The target is a chorismate mutase from the Terrabacteria group, an enzyme that converts chorismate to prephenate on the way to aromatic amino acids. The site is made mostly of loops, bordered by parts of helices and strands, and the binder is a helical minibinder of 80 residues.

Target sequence: MGVRAVRGATTVEADTVEAIDKNVQELVSAMLERNSIHKDQLISILFTATPDLHAMFPAAAARALGLGDVPLMCAQELSIDGAVALCVRVMMHIEDDRARGEFHHVYLRGAVGLRDDLPD

Starting binder sequence: NSRRRYLRSFRGMVKFYRNEVARYYEENGDEENLKEAEEILREVEELIDKFEAGDDEAKEKIQKLLAELDEKYQEVLAAQ

The two are predicted to dock like this:
Amino acid sequence: MGVRAVRGATTVEADTVEAIDKNVQELVSAMLERNSIHKDQLISILFTATPDLHAMFPAAAARALGLGDVPLMCAQELSIDGAVALCVRVMMHIEDDRARGEFHHVYLRGAVGLRDDLPD
Amino acid sequence: NSRRRYLRSFRGMVKFYRNEVARYYEENGDEENLKEAEEILREVEELIDKFEAGDDEAKEKIQKLLAELDEKYQEVLAAQ
């Protein structure tokens, strides 16, 4: 049984509990669905949020999806010139034997451009 | 530079709403919501231009309009 990683990102319309909860649940669900990941495969989920987000921990959105048994951690994202604001990024580590290239990294809403602009 | 980061986010969200939300309305024949979404997006684009030009008050207005657009979209999805 191997260890693999899946990345994702989304933006929120405003720094509010409602927007963060909704959009992070959307992102986490899409990451699981598009990669056919069962929650028992999840080792950990890391969330980053850009400095303009203060209303809630993004990890709380994952708890709302029933992932509270999974180790969750939040951190502040780097404040880089020209990077996207109002952004939550997610890294999932999972137990899986698929090749690295078989995973679908998920970029939603205002984060769609990050997929094309990021080095591997 | 906070302004450049917000501009990138706002432009990405406008693209998202045009390519997914307005297209969803168009594909489902929802002409009323399509028209409303296009009007809101045009207003957001005008505000984005003002924000880029230094009008910092435009930032909050952009956020409110995008949130209203998303709220309506979520209502429509929930009803389908």
């Amino acid at each position: 049984m191997g260890v693999r990683a899946v990345r994702g990102a989304t933006t929120v319309e405003a720094d509010t509990v409602e927007a963060i909860d909704k959009n992070v649940q959307e992102l986490v669900s899409a990451m699981l669905e598009r990669n056919s990941i069962h929650k028992d495969q999840l080792i950990s989920i890391l969330f980053t949020a850009t400095p303009d987000l203060h209303a809630m921990f993004p990890a709380a959105a994952a708890r709302a999806l029933g992932l509270g048994d999974v180790p969750l951690m939040c951190a502040q994202e780097l404040s880089i010139d020209g990077a996207v604001a109002l952004c939550v990024r997610v890294m999932m580590h999972i137990e899986d034997d698929r090749a690295r290239g078989e995973f679908h990294h998920v970029y939603l809403r205002g984060a769609v451009g990050l997929r094309d602009d990021l080095p591997d | 530079n906070s302004r450049r980061r917000y501009l990138r986010s706002f432009r990405g969200m406008v693209k998202f709403y045009r390519n997914e939300v307005a297209r969803y309305y168009e594909e489902n024949g929802d002409e009323e919501n399509l028209k409303e979404a296009e009007e809101i997006l045009r207003e957001v684009e005008e505000l984005i231009d003002k924000f880029e030009a230094g009008d910092d008050e435009a930032k909050e207005k952009i956020q409110k309009l995008l949130a209203e657009l998303d709220e309506k979209y979520q209502e429509v999805l929930a009803a389908q």

All structures and outcomes here are computed from a structural model, so they are plausible but have not been measured.

Target residues are always labelled as such, and all others belong to the binder. At the start, helix 1 lies along the target loop from I80 to L86, using R4, R5, R8, Y6 and S9. Further along, M13, F16 and Y17 meet the area around target E13 and R109. Helix 3 reaches the same area, where D70 forms salt bridges with target K22 and R109. Each variant is made from, and compared with, the best design so far, called the parent sequence.

R4→K leaves predicted binding to the target about unchanged. The arginine, early in helix 1, forms a salt bridge with target D81, while the lysine keeps the charge but finds no steady partner. That bridge appears to be worth little, as is common for ion pairs open to water. The parent sequence keeps R4.

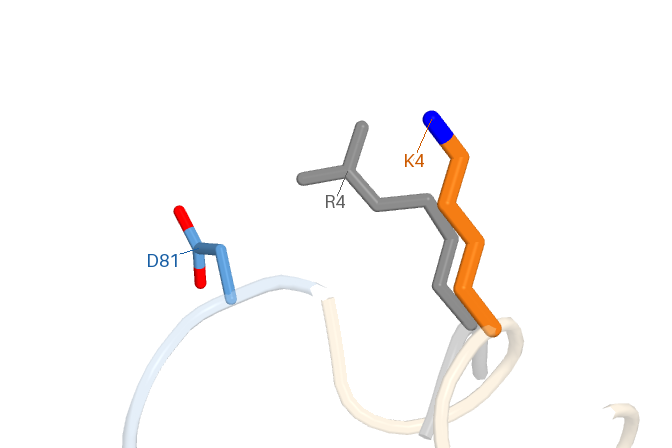
R4→K beside target D81, with the old side chain in gray, the new one in orange and the target in blue. Dashes in these pictures mark polar contacts in a single prediction; the text goes by what most predictions agree on, which may be fewer bonds.

E60→A, in helix 3, seems to help binding in the model. Neither side chain has a lasting contact with the target, but elsewhere Q63 gains a hydrogen bond to the backbone of target E13, and Y73 comes to rest against target R109. Alanine favors helices and removes a charge, so it may let helix 3 settle differently against the site. A60 is carried forward.

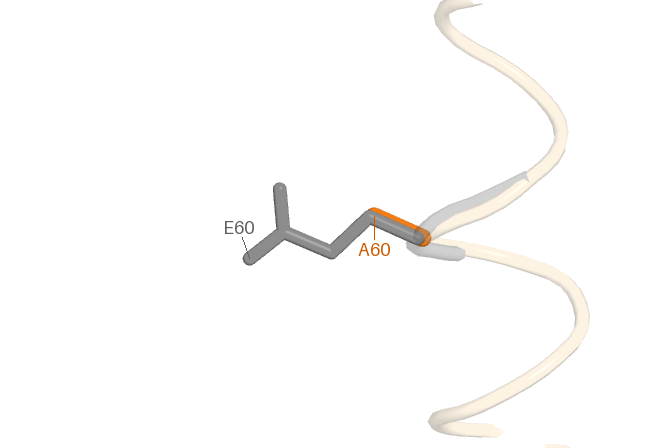
E60→A, with no target residue near enough to be drawn.

Predicted affinity following A67→K turns out far lower. The alanine, in helix 3, only grazes target E13, and with lysine the model finds no reliable placement for the binder. A positive charge near a glutamate looks attractive, but there is probably too little room for so long a side chain. A67 stays.

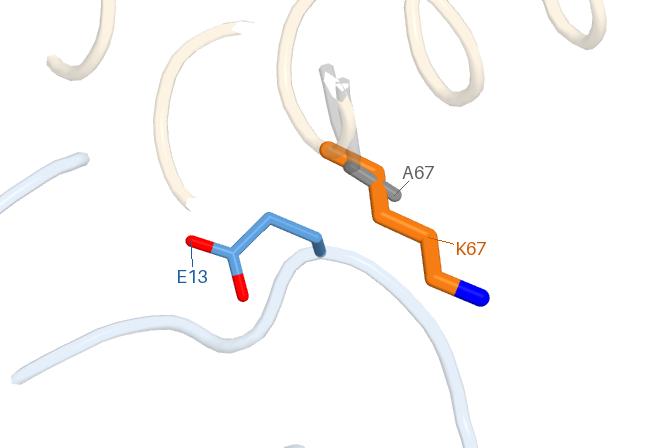
A67→K, shown with target E13.

In the variant with R5→K, G12→Q and M13→R, the modelled bond with the target is far weaker than in the parent sequence. All three sit in helix 1. Beforehand, R5 lies against target A83 and A85 and shares a backbone hydrogen bond with the latter, G12 skims target R109 and G110, and M13 rests on target T11 and E13. Afterwards the binder's position is uncertain, so the loss cannot be traced to one mutation. None is kept.

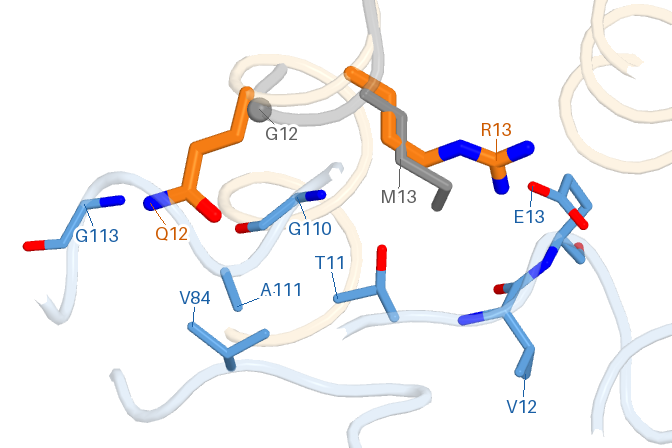
M13→R and G12→Q laid onto the earlier design's pose, near target T11, V12, E13, V84 and G110.

Note on G12→Q, M13→S and D70→P together: predicted affinity drops sharply. No dependable complex emerges. Serine is too short to cover target T11 and E13 as methionine does, and proline cannot make the salt bridges from D70 to target K22 and R109. Proline also lacks the backbone NH that a helix uses for hydrogen bonding, which makes it a natural suspect in helix 3, though this variant does not isolate it. The set is discarded.

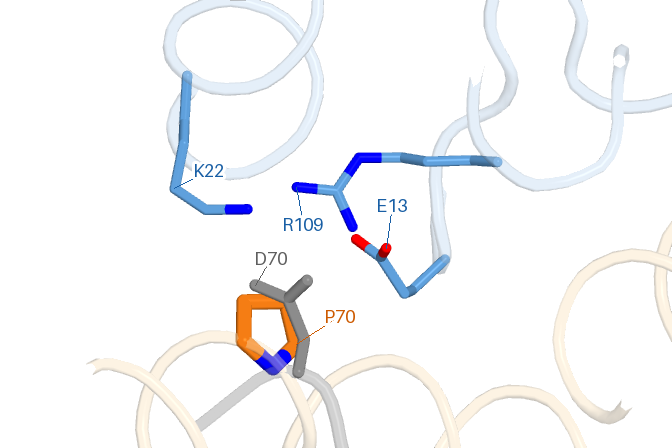
D70→P superimposed on the earlier design's pose, with target E13, K22 and R109.

S9→T strengthens predicted binding to the target. The serine in helix 1 touches target A85 and hydrogen-bonds to its backbone. Threonine keeps both interactions and also reaches target T11, so its extra methyl group probably fills a small gap while the hydroxyl goes on working. The gain comes even though N1 loses its backbone hydrogen bond to target D81 and L66 leaves target E13. T9 joins the parent sequence.

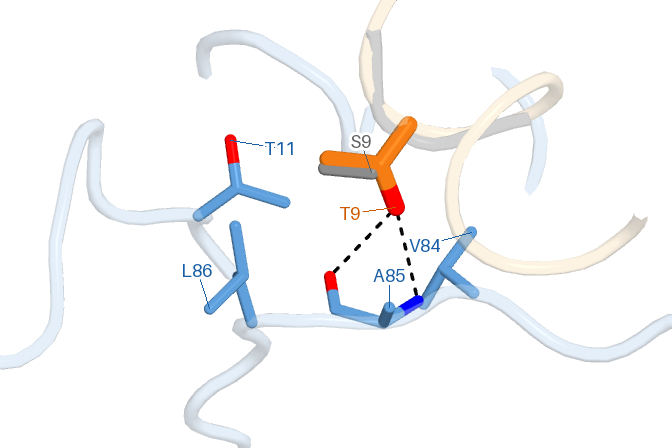
S9→T among target T11, V84, A85 and L86.

The pair M13→T and F16→Y seems to hurt modelled binding badly. In the parent sequence, M13 leans on target E13 and F16 on target R109, whereas the variant cannot be placed with confidence. A short, branched side chain at 13 or an added hydroxyl at 16 could each disturb this stretch of helix 1, and their effects are not separated here. Both are dropped.

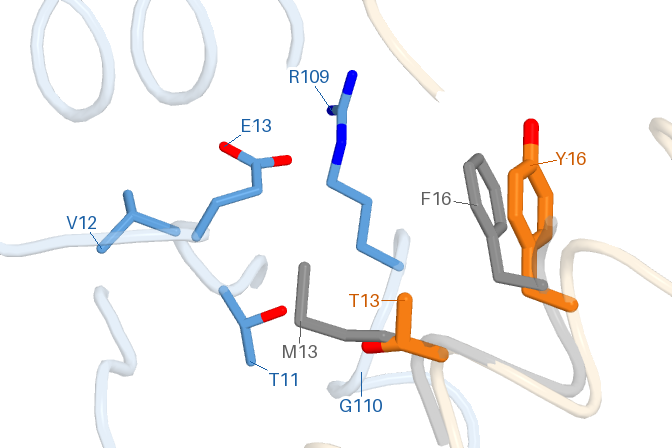
M13→T and F16→Y laid onto the earlier design's pose, with target T11, V12, E13, R109 and G110.

Computed affinity following R4→K with F16→L turns out much lower. By now R4 only brushes target D81 and G82, and lysine holds no contact. Leucine still lies against target R109. Elsewhere, L66 meets target E13 and Q74 meets target K22, while R5 leaves target G82. Since R4→K alone made little difference earlier, F16→L is the likelier cause, perhaps because a flat aromatic ring suits an arginine better than a branched aliphatic group does. Neither is retained.

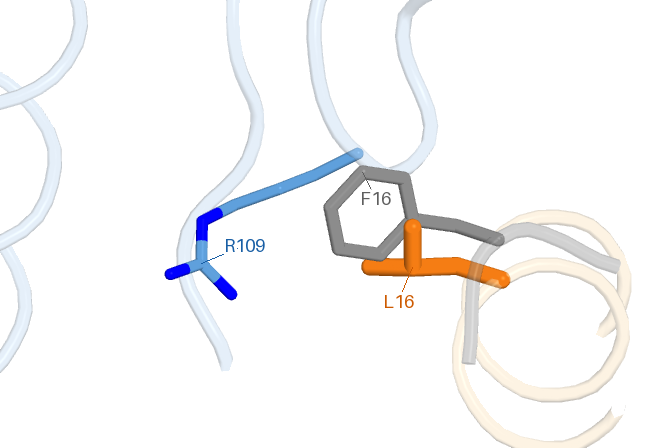
F16→L next to target R109.

In the K72→F variant, the bond with the target is predicted to be about as strong as in the parent sequence. This helix 3 position makes no steady contact with either side chain, so the new ring apparently has nothing on the target to work with. R5 loses its contact with target G82 at no evident cost. K72 remains.

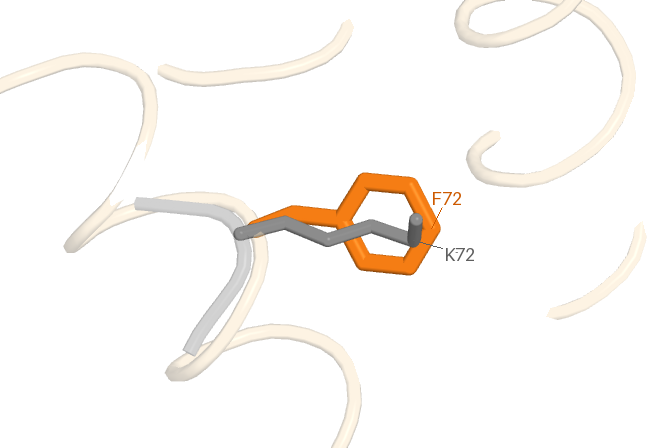
K72→F, with no target residue within drawing distance.

Note on G12→Q, R23→G and E36→K together: predicted affinity improves. Where glycine scarcely reaches target R109 and G110, Q12 settles against target G110, whose lack of a side chain leaves its backbone accessible. Positions 23 in helix 1 and 36 in helix 2 have no stable target contact before or after, and the contact with target V84 passes from R8 to T9. Q12 offers the most direct explanation, but the credit belongs to the set. It also shows that glutamine can fit here, despite its presence in two earlier losses. All three are carried forward.

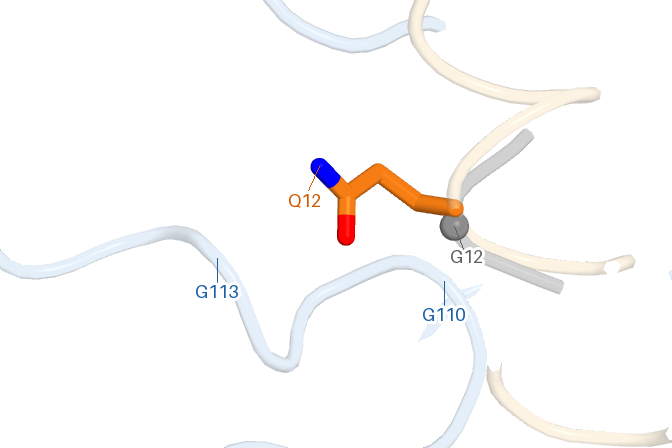
G12→Q beside target G110 and G113.

Y6→R greatly weakens predicted binding. The tyrosine, in helix 1, hydrogen-bonds to target D52 and nestles against target D52, A85 and L86. With arginine, the model no longer settles on a complex. Arginine could in principle pair with the aspartate, but it probably cannot replace a ring that covers nonpolar surface while holding a hydroxyl in place. Y6 stays.

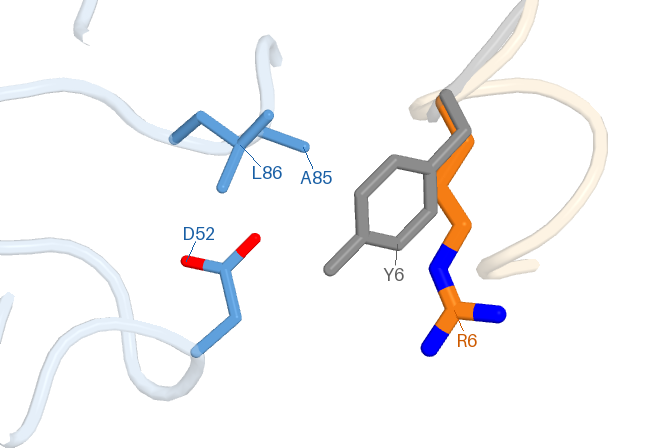
Y6→R superimposed on the earlier design's pose, with target D52, A85 and L86.

A37→V with Y73→H seems to hurt binding in the model. Position 37, in helix 2, has no steady target partner either way. In helix 3, Y73 lies against target R109, while the smaller histidine only grazes target E26 and R109. R8 regains target V84, but that does not make up the difference. Reduced packing at 73 is the likelier cause, although an effect of the valine is not excluded. Neither mutation is kept.

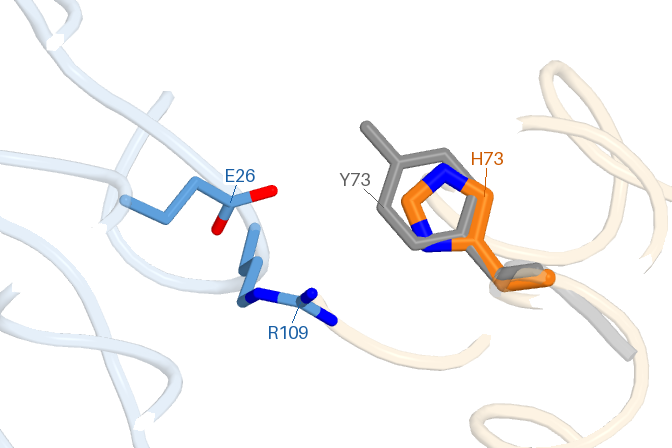
Y73→H near target E26 and R109.

Predicted affinity following F16→Y alone turns out far lower. The ring still contacts target R109, but Y73 loses its hold on that arginine and M13 shifts from target E13 to target T11. The added hydroxyl may force the neighboring side chains into a poorer fit. This mutation could therefore account for the earlier loss alongside M13→T, and the leucine result likewise suggests a narrow preference for phenylalanine. F16 is retained.

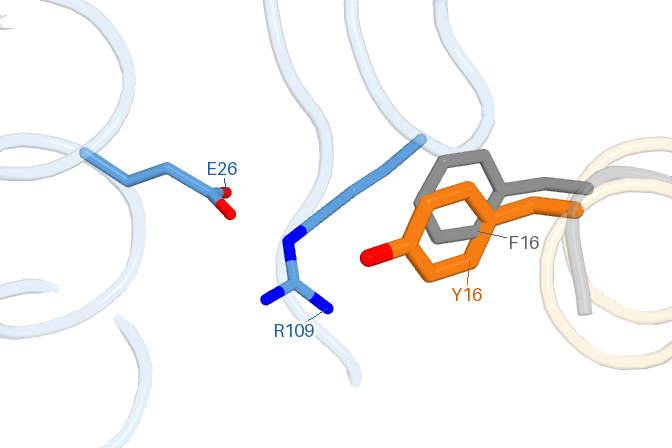
F16→Y, shown with target E26 and R109.

In the M13→H variant, the modelled bond with the target is about as strong as in the parent sequence. Methionine rests on target E13, whereas histidine touches target T11, V12 and E13 and hydrogen-bonds to the threonine. Elsewhere, R5 trades target G82 for target A85 and Q63 reaches target A14, but Y6 loses its hydrogen bond to target D52 and T9 leaves target V84. The gains and losses plausibly cancel, and M13 stays.

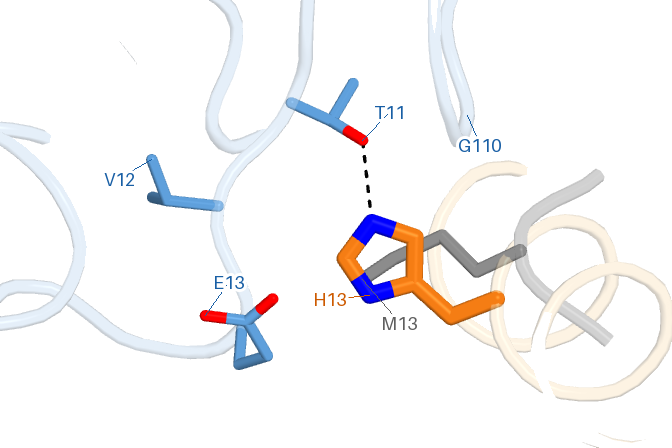
M13→H among target T11, V12, E13 and G110.

Note on T9→I with M13→Q: expected affinity falls steeply. The parent's T9 fits against target T11, V84 and A85, with M13 on target E13, but the variant has no trustworthy bound position. Isoleucine is branched like threonine, yet it is larger and lacks the hydroxyl for a hydrogen bond to the backbone of target A85. That may explain the loss, though the glutamine could contribute. Both are set aside.

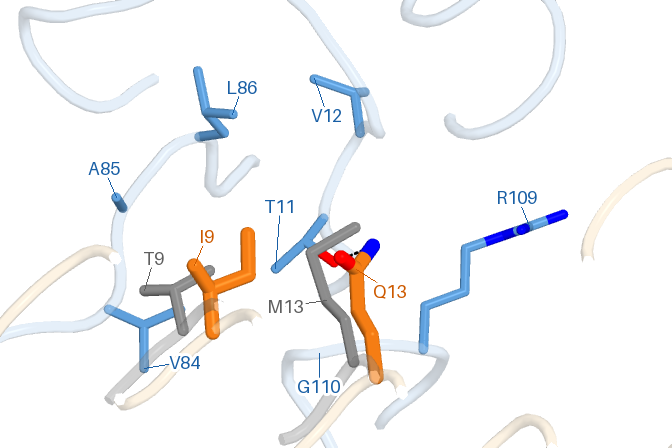
T9→I and M13→Q, with target residues including T11, V12, V84, A85 and R109.

Y73→I strongly weakens computed binding. Tyrosine lies against target R109, while isoleucine makes no lasting contact. Q63 also loses its hydrogen bond to the backbone of target E13, and target V84 passes from T9 back to R8. Together with the histidine variant, this suggests that position 73 needs a large ring to reach the arginine from helix 3. Y73 remains.

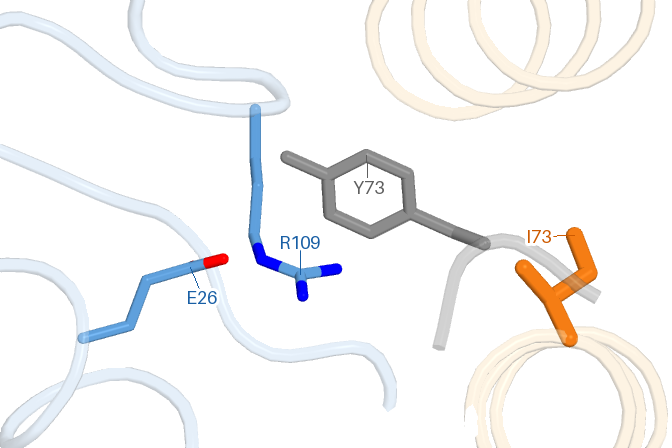
Y73→I beside target E26 and R109.

D70→Q seems to hurt predicted binding severely. The aspartate bridges target K22 and R109 while pressing against the like-charged target E13. Glutamine would relieve that repulsion, but it gives up the salt bridges, and the model cannot place the binder reliably. The attraction to the basic residues apparently outweighs the cost of the nearby acid, which also fits the earlier proline variant. D70 is kept.

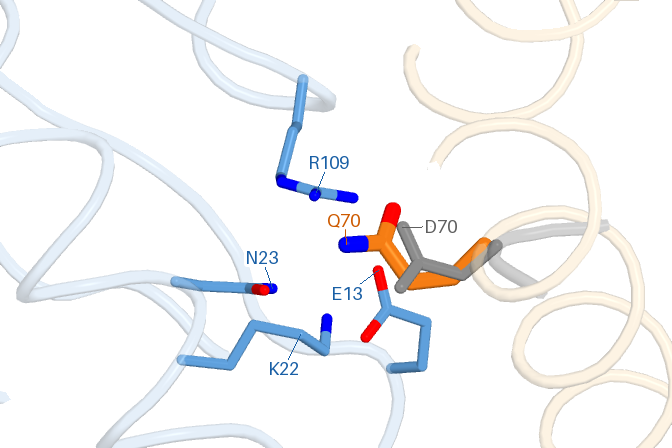
D70→Q laid onto the earlier design's pose, with target E13, K22, N23 and R109.

Predicted affinity following Y24→W with F51→Y turns out higher. Neither position, in helices 1 and 2 respectively, holds a target contact before or after. Elsewhere, R8 returns to target V84 and Y73 gains contact with target E26, while Y17 loses its hydrogen bond to target R109. The larger rings may adjust how the binder's helices sit together, but the contacts do not establish a cause or single out either mutation. Both are carried forward.

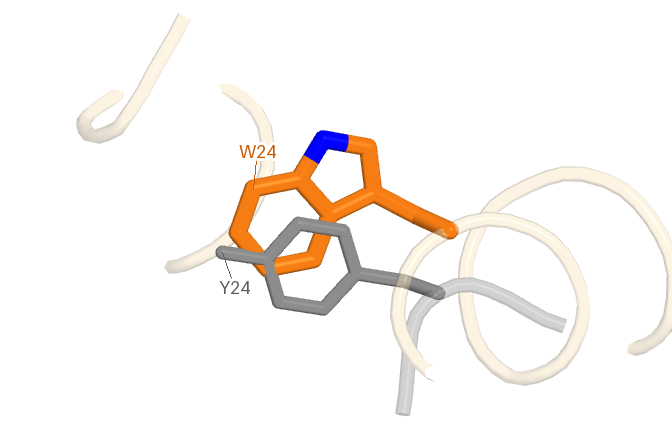
Y24→W, with no target residue close enough to appear.

The best design overall carries S9→T, G12→Q, R23→G, Y24→W, E36→K, F51→Y and E60→A. It is predicted to bind far better than the starting design, and its interface is modelled with confidence.

Final binder sequence: NSRRRYLRTFRQMVKFYRNEVAGWYEENGDEENLKKAEEILREVEELIDKYEAGDDEAKAKIQKLLAELDEKYQEVLAAQ

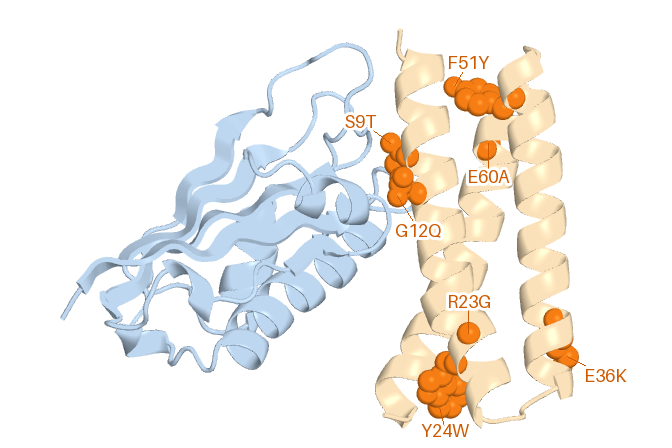
The whole final complex, with the target in pale blue, the binder in pale orange and the side chains that differ from the start as orange spheres.

The predictions favor a binder that holds two neighboring patches of this target. On the first, the target loop from S79 to L86, R5 and R8 supply hydrogen bonds to the backbone. Position 9 does best with threonine, which combines a backbone-binding hydroxyl with a little extra packing. Position 6 favors tyrosine, with its ring on target A85 and L86 and a hydrogen bond to target D52.

On the second patch, around target R109, the predictions favor phenylalanine at 16, tyrosine at 73 and a negative charge at 70 that also reaches target K22. Beside target E13, they favor a small residue at 67 and accept methionine or histidine at 13, while glutamine at 12 fits against target G110. Positions 4 and 72 tolerate the substitutions tried, and mutations away from the interface can help, presumably indirectly. The predictions argue against neutralizing D70, placing a long side chain at 67, or replacing the rings at 6, 16 and 73, even with a change as modest as one added hydroxyl on F16.